# Shaping a minibinder against an acyl-CoA thioesterase

We begin with a 72-residue minibinder that lays one strand alongside a strand of its target, an acyl-CoA thioesterase from Myxococcia. All the structures and outcomes here are model predictions, plausible but untested by experiment.

The target sequence: MRHHTQRLRVNFVDTDLSGRIHYTAAMRYFETTEHALMRAVFAELDEERPMLPRVHVEADFKAMLSWEDEIDCTARILKVGRSSLTFGYDVVRSDDGLEVITGKIVAVSVDPRGRSAPLSDGLRAALEKDLAAGIP

The starting design: SNRQADALRRDAARIAERFGAEMRTRVDPDGTLHIRLENKDFVLEFEMELLPGADPETGGPFTLRIHFTPKN

Modelled complex:
Amino acid sequence: MRHHTQRLRVNFVDTDLSGRIHYTAAMRYFETTEHALMRAVFAELDEERPMLPRVHVEADFKAMLSWEDEIDCTARILKVGRSSLTFGYDVVRSDDGLEVITGKIVAVSVDPRGRSAPLSDGLRAALEKDLAAGIP
Amino acid sequence: SNRQADALRRDAARIAERFGAEMRTRVDPDGTLHIRLENKDFVLEFEMELLPGADPETGGPFTLRIHFTPKN
């Protein structure tokens, strides 16, 4: 399966006054890591990025993170549907490897009018080939 | 109350105001928070389920689910 791991630091703006993160920080970690993953995918293609609004988010918050903690966020393609992509996420604390957050996001490809549209043949082939190859 | 649940309530209220959506909130007997935002254009649903061992100070562990349904 194709994946990307991004080293991040918990920034002060991610935290409340106690120095501990809010749930919204996780969404930013997922988005940053997914962007890097998809940038790498589209570097292999001569195509414009489709509009991929998110329609479903799940996240399990298993342990706390604090300001200045370093984390490794991994995003991976879990499923390539006809008009949808499913991303999986893991966030681990860098110093001890503790898994602190897991997540799943479903995005749907849409046309300019906002209607569900199939993924392009080129994009689907690239995503399916990467899934079949199983290369990190 | 739970720190993360309070943050979610505030964020949902801001979204409801920004987009002119009706906001309905419900807490199940097991403590799961449900929030539904609805206007003519969309439904946006949040669910925050507190898991065994949840600590009000840290807010976790918990599961967050968010689902967006456009009305077209």

In the binder's fourth strand, Phe62, Leu64, Ile66 and Phe68 form backbone hydrogen bonds with target Phe61, Ala59, Val57 and Val55, respectively. Its first helix gathers Gln4, Ala7, Leu8 and Asp11 around target Tyr23, and a loop reaches target Arg20, Lys62 and Met64. Every substitution is in the binder, and each mutant is made from, and compared with, the best design so far.

## The helix and its neighbours in the interface

Our first mutant, Gln4Trp + Pro61Trp, is predicted to be severely damaging. Gln4 normally hydrogen-bonds to the backbone of target Ile21 and Tyr23, while Pro61 rests against target Lys62. The mutant cannot be placed reliably, perhaps because one or both tryptophans are too bulky.

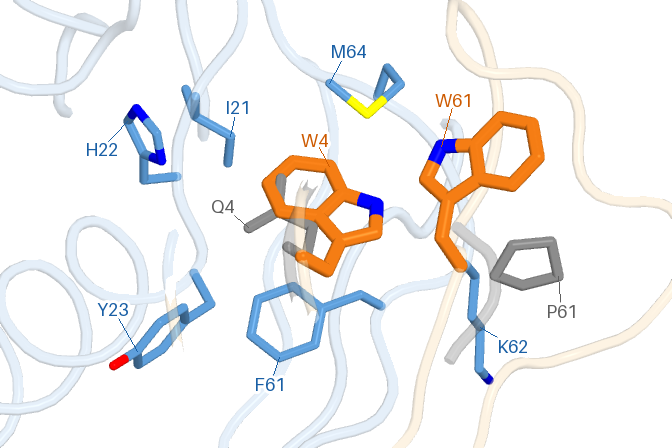
Gln4Trp + Pro61Trp overlaid on the earlier pose, with old side chains in gray, new ones in orange, and target residues including Tyr23 and Lys62 in blue. The close-ups each come from a single predicted structure, whose polar contacts are dashed; the description keeps to bonds found in a majority of the models.

With Gln4Asn + Arg65Ile, predicted affinity rises. Asparagine keeps glutamine's hydrogen bonds using a shorter side chain. Ile65 gives up a salt bridge to target Glu58 and only grazes the strand, while binder His67 gains packing against target His56 and some other strand packing is lost. The contacts offer no clear reason for the gain. We keep both substitutions.

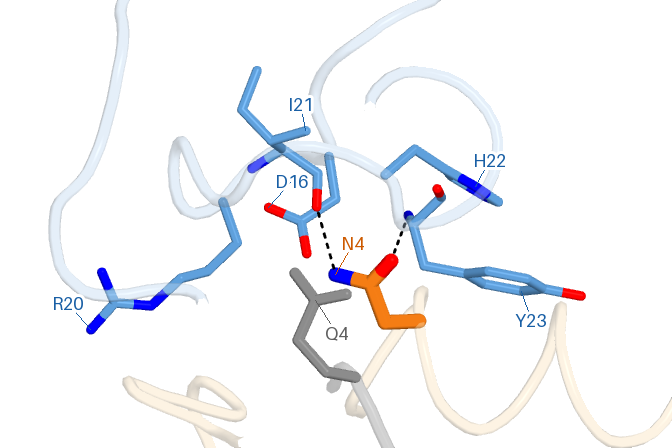
Gln4Asn beside target Ile21, His22 and Tyr23.

Leu8Arg + Ile65Thr is expected to be a far weaker binder. Before the change, Leu8 lies against target Tyr23 and Ile65 makes little contact; afterwards, no dependable pose emerges. A charge in place of hydrophobic packing is a plausible cause, though the substitutions cannot be separated.

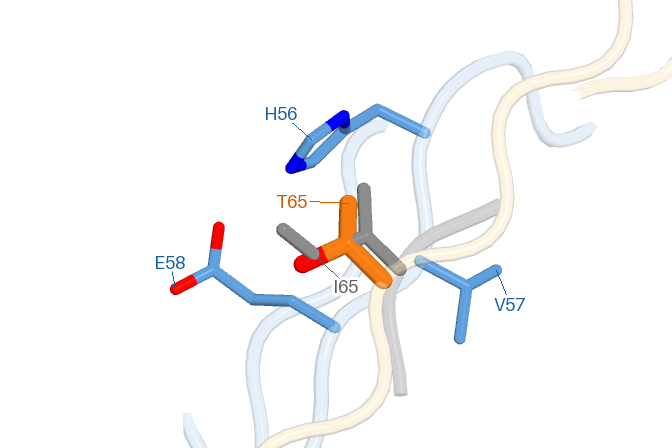
Ile65Thr opposite target His56, Val57 and Glu58.

Asp11Met + Gly59Gln is predicted to diminish binding greatly. Met11 still touches target Tyr23 but loses aspartate's hydrogen bond. Gln59 adds packing against target Arg20 and a hydrogen bond to the target Ile21 backbone, and the binder shifts. The lost bond, or the loss of glycine's flexibility, may outweigh these additions.

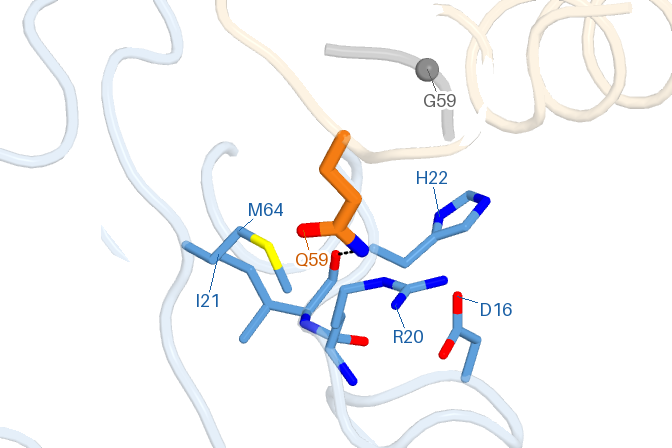
Gly59Gln near target Arg20 and Ile21.

Now take Ala7Met + Gly31Arg + Lys40Asp + Gly60Trp, which is a better predicted binder. Where Gly60 hardly reaches the target, Trp60 covers target Ile21, Phe61, Ala63 and Met64. Met7 extends to target His22 and Tyr23, the pose shifts, and positions 31 and 40 make no lasting contact. The added hydrophobic packing probably helps, although no substitution is isolated. All four carry forward.

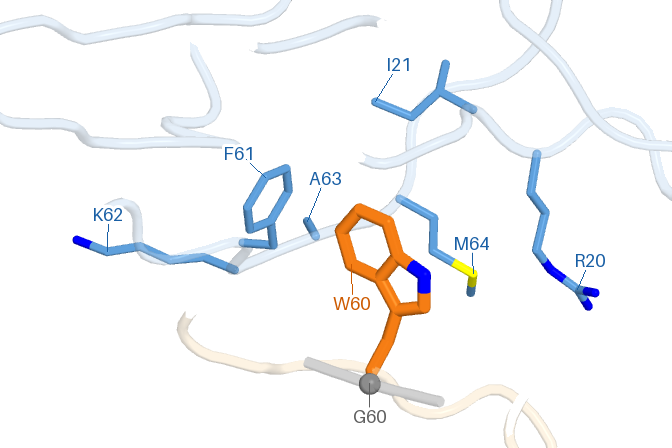
Gly60Trp among target Ile21, Phe61, Ala63 and Met64.

## The paired strand

For Leu8Ala + Met48Gln + Leu64Phe + Phe68Leu, predicted affinity falls sharply. Backbone pairing survives, and Phe64 spreads its contacts to include target Met27 and Val57. But Ala8 nearly loses target Tyr23, and Gln48 loses methionine's faint touch there. Thinner packing on that tyrosine, or crowding by Phe64, could be responsible.

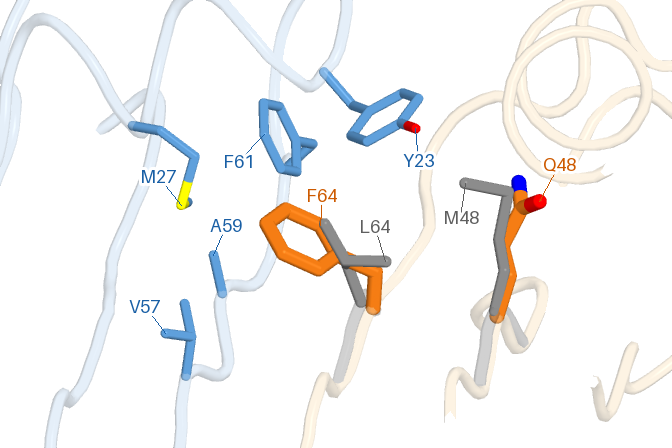
Leu64Phe + Met48Gln with target Tyr23, Met27, Val57, Ala59 and Phe61.

Phe62Leu + Ile66Trp is a poorer predicted binder. Both positions keep their backbone bonds. Trp66 adds packing against target Arg54, Val55 and Val57, whereas Leu62 retains target Phe61 but misses target Tyr23. Notice that extra contacts need not improve a design.

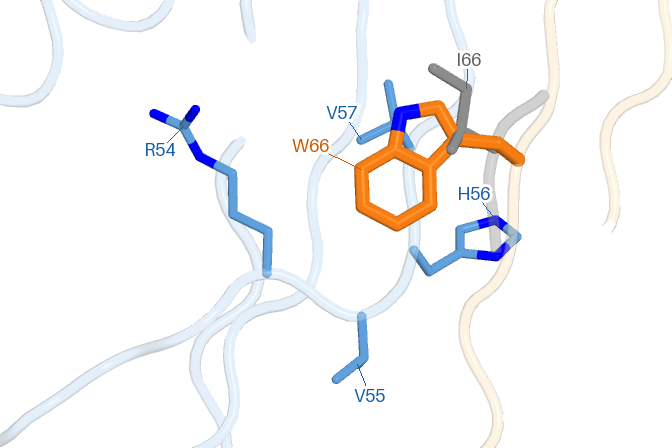
Ile66Trp alongside target Arg54 through Val57.

Leu8Ala + Trp60Asp + Thr63Trp + Ile66Lys is predicted to be highly damaging, and its placement becomes uncertain. It removes the leucine on target Tyr23, the threonine that hydrogen-bonds to target Asp60, and the loop tryptophan. Aspartate seems ill suited to that tryptophan's hydrophobic patch, but any of the four could contribute.

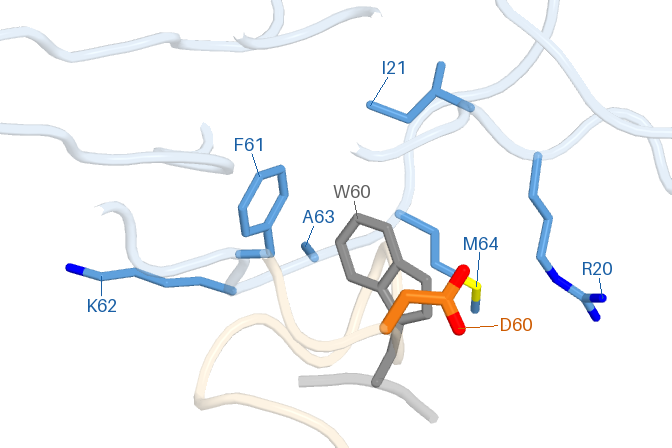
Trp60Asp overlaid on the earlier pose, near target Ile21, Phe61, Ala63 and Met64.

## The binder's body, helix and strand

Glu17Arg + Leu50Pro is predicted to boost binding. Neither position touches the target consistently, before or after. Elsewhere, binder Asn4 regains contacts with target Ile21 and His22, Trp60 reaches target Arg20, and Phe62 leaves target Tyr23. The effect is presumably indirect, perhaps a small adjustment of the fold. We carry both forward.

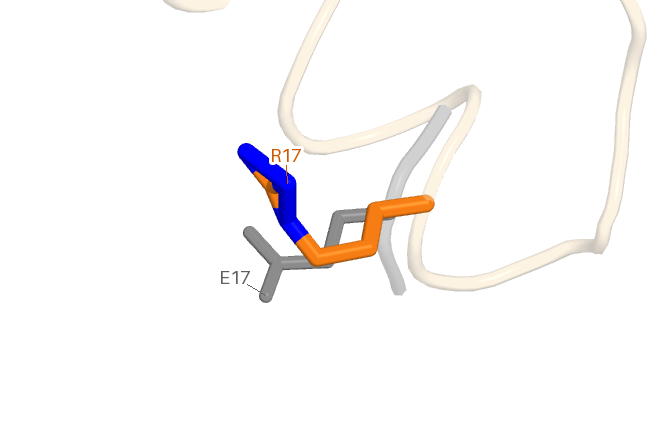
Glu17Arg, with no target residue close enough to show.

Asp11Ile + Ile65Met is expected to be a weaker binder. Met65 gains packing against target His56, but Ile11 cannot hydrogen-bond to target Tyr23, and Asn4 lets go of target Ile21 and His22. As with Asp11Met, the missing polar partner for the tyrosine may matter.

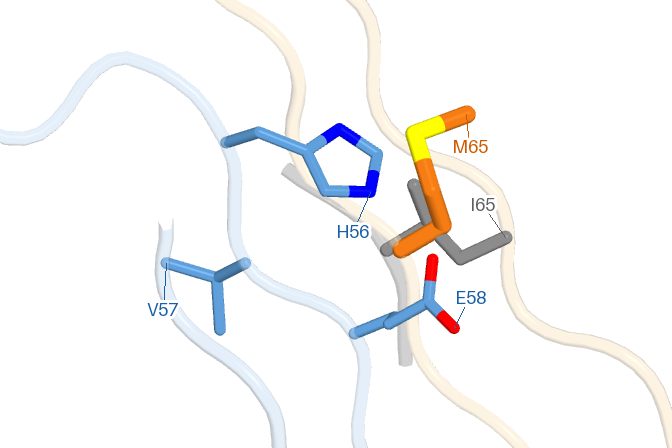
Ile65Met facing target His56, Val57 and Glu58.

Arg3Met + Phe68Trp is predicted to be tolerated, with no real change. Met3 keeps contact with target Asp16 and adds target His22, while Trp68 pairs and packs with target Val55 just as phenylalanine does. Both positions seem accommodating, but the best design so far stays as it is.

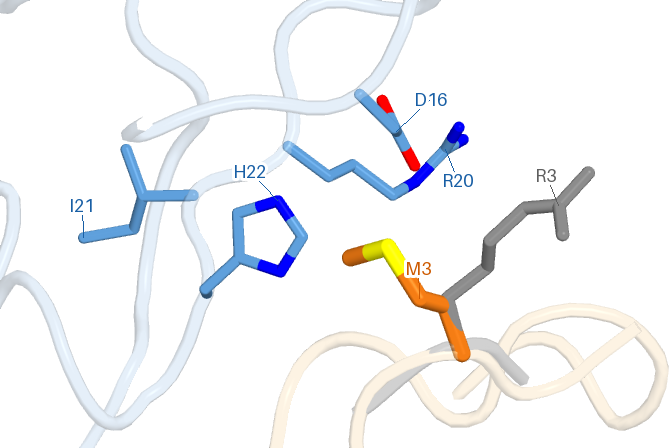
Arg3Met near target Asp16 and His22.

## The loop and the contacts around it

With Leu51Phe + Phe62Leu, predicted affinity falls. Position 51 loses target Asp60, while Leu62 keeps its contacts with target Phe61. Elsewhere, binder Asn4 and Trp60 each lose some contact. Phe62Leu now appears in two poorer mutants, which makes it a suspect without isolating it.

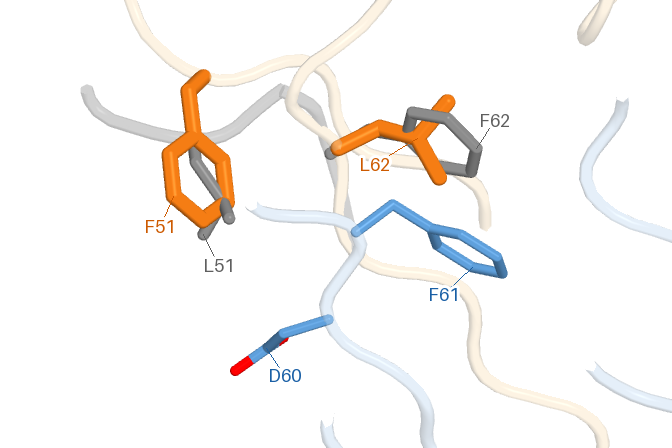
Leu51Phe + Phe62Leu with target Asp60 and Phe61.

Met7His + Leu8Met + Leu51Met + Pro61Asn is predicted to diminish binding. All four positions keep their partners, and new hydrogen bonds join His7 to target His22 and Asn61 to the target Lys62 backbone. The contacts therefore do not explain the decline; losing proline's rigidity is one possibility.

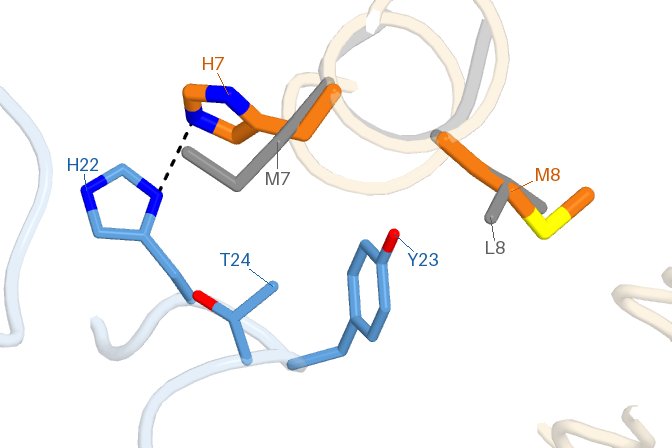
Met7His + Leu8Met beside target His22, Tyr23 and Thr24.

Leu51His + Phe68Tyr leaves predicted affinity about level and is not retained. His51 only brushes target Asp60, and Tyr68 preserves the contacts with target Val55. This suggests that close packing at position 51 is dispensable and that position 68 accepts different aromatic rings.

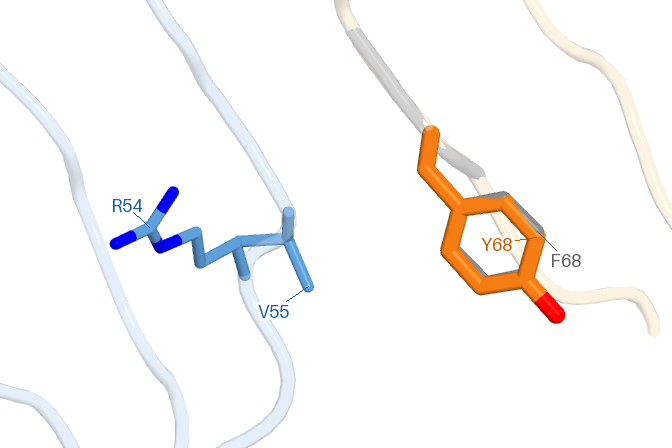
Phe68Tyr next to target Arg54 and Val55.

Asn4Gly + Pro61Gln is a much poorer predicted binder. Glycine has no side chain to hydrogen-bond with the backbone of target Ile21 and Tyr23, and it can also loosen a helix. Gln61 adds a bond to the target Lys62 backbone, apparently without compensating, and replacing the proline may have its own cost.

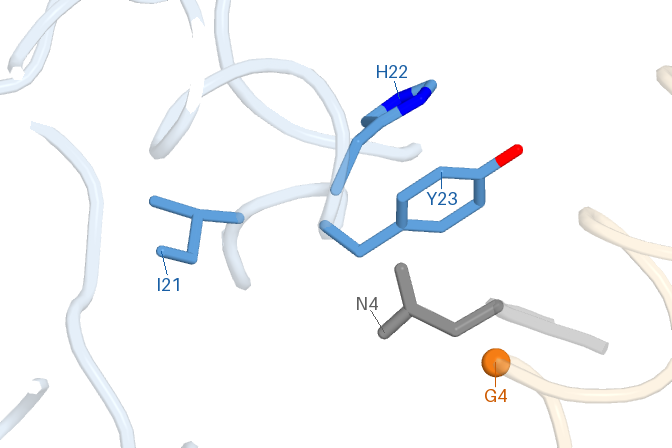
Asn4Gly by target Ile21, His22 and Tyr23.

Leu51Ala + Thr58Val is predicted to be tolerated, with essentially no change, and is not carried forward. Ala51 leaves target Asp60, again suggesting that this contact matters little. Valine, close to threonine in shape, continues to lean on target Arg20.

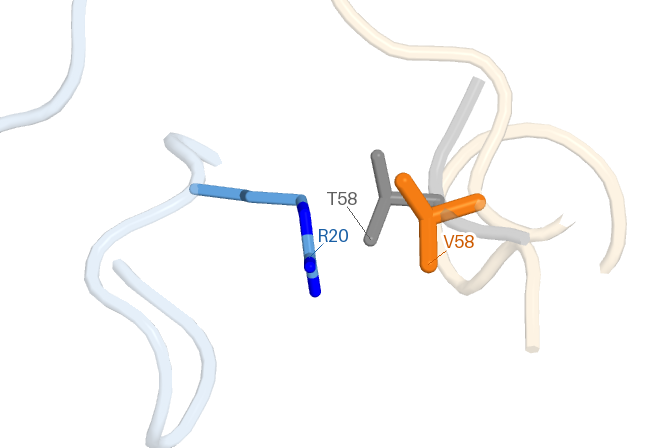
Thr58Val against target Arg20.

For Thr58Val + Phe62Thr, predicted affinity falls steeply. Because Val58 is tolerated in the previous mutant, Thr62 is the likely cause. It still pairs and packs with target Phe61, although binder Leu64 loses that partner, as it also does in tolerated mutants. The contacts thus explain little, but together with the Phe62Leu results, this suggests that the large ring supports the local structure.

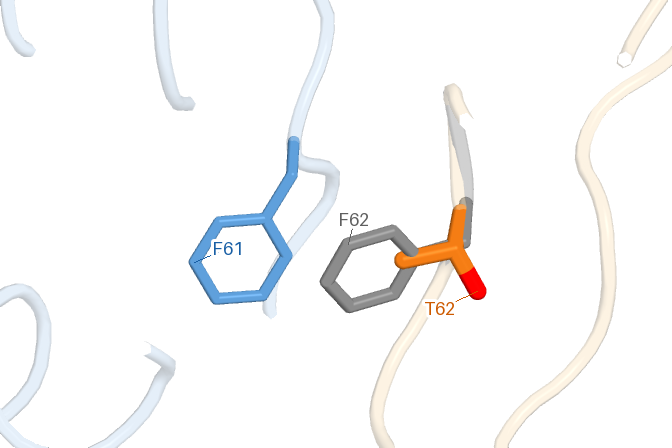
Phe62Thr opposite target Phe61.

Asp11His + Thr58His is expected to be a weaker binder. His58 touches target Met64 as well as target Arg20, but His11 loses the hydrogen bond to target Tyr23, and Asn4 slips from target Ile21 and His22. Every replacement of Asp11 loses that bond and fares worse, though always alongside another substitution.

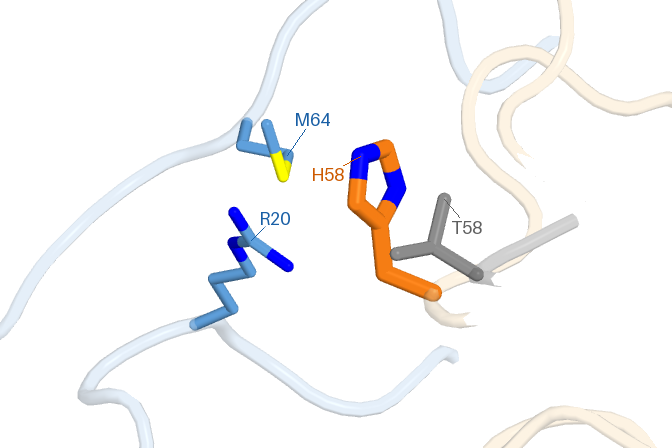
Thr58His with target Arg20 and Met64.

## The whole interface

The overall best design is the one reached with Glu17Arg + Leu50Pro, which also carries Gln4Asn + Ala7Met + Gly31Arg + Lys40Asp + Gly60Trp + Arg65Ile. It is a far better predicted binder than the starting design, with a confidently modelled interface.

Its sequence: SNRNADMLRRDAARIARRFGAEMRTRVDPDRTLHIRLENDDFVLEFEMEPLPGADPETGWPFTLIIHFTPKN

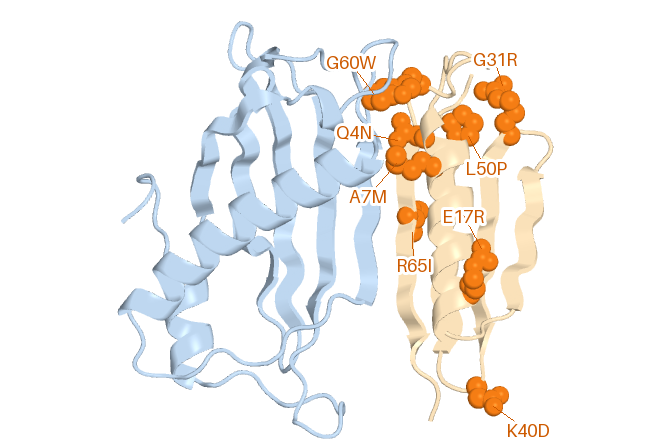
The final complex, with the target in pale blue, the binder in pale orange, and side chains that differ from the start as orange spheres.

So what does this target want? The predictions favor a strand paired with the target's Val55-to-Phe61 stretch through binder positions 62, 64, 66 and 68. They favor phenylalanine at 62 and accept phenylalanine, tyrosine or tryptophan at 68. Leu64 and Ile66 remain in place, with polar Thr63 and His67 bonding to target Asp60 and His56.

Around target Tyr23, they favor a small amide at binder position 4, hydrophobic methionine and leucine at 7 and 8, and a hydrogen-bonding aspartate at 11. In the loop, they favor tryptophan at 60, covering the hydrophobic patch around target Ile21 and Met64, followed by proline at 61. Binder positions 3, 51 and 58 allow some variation.

Since the substitutions come in groups, these preferences are inferences. With that caution, the predictions argue against shrinking binder Phe62, putting charge at 8 or 60, or trading the hydrogen bonds at 4 and 11 for bulk.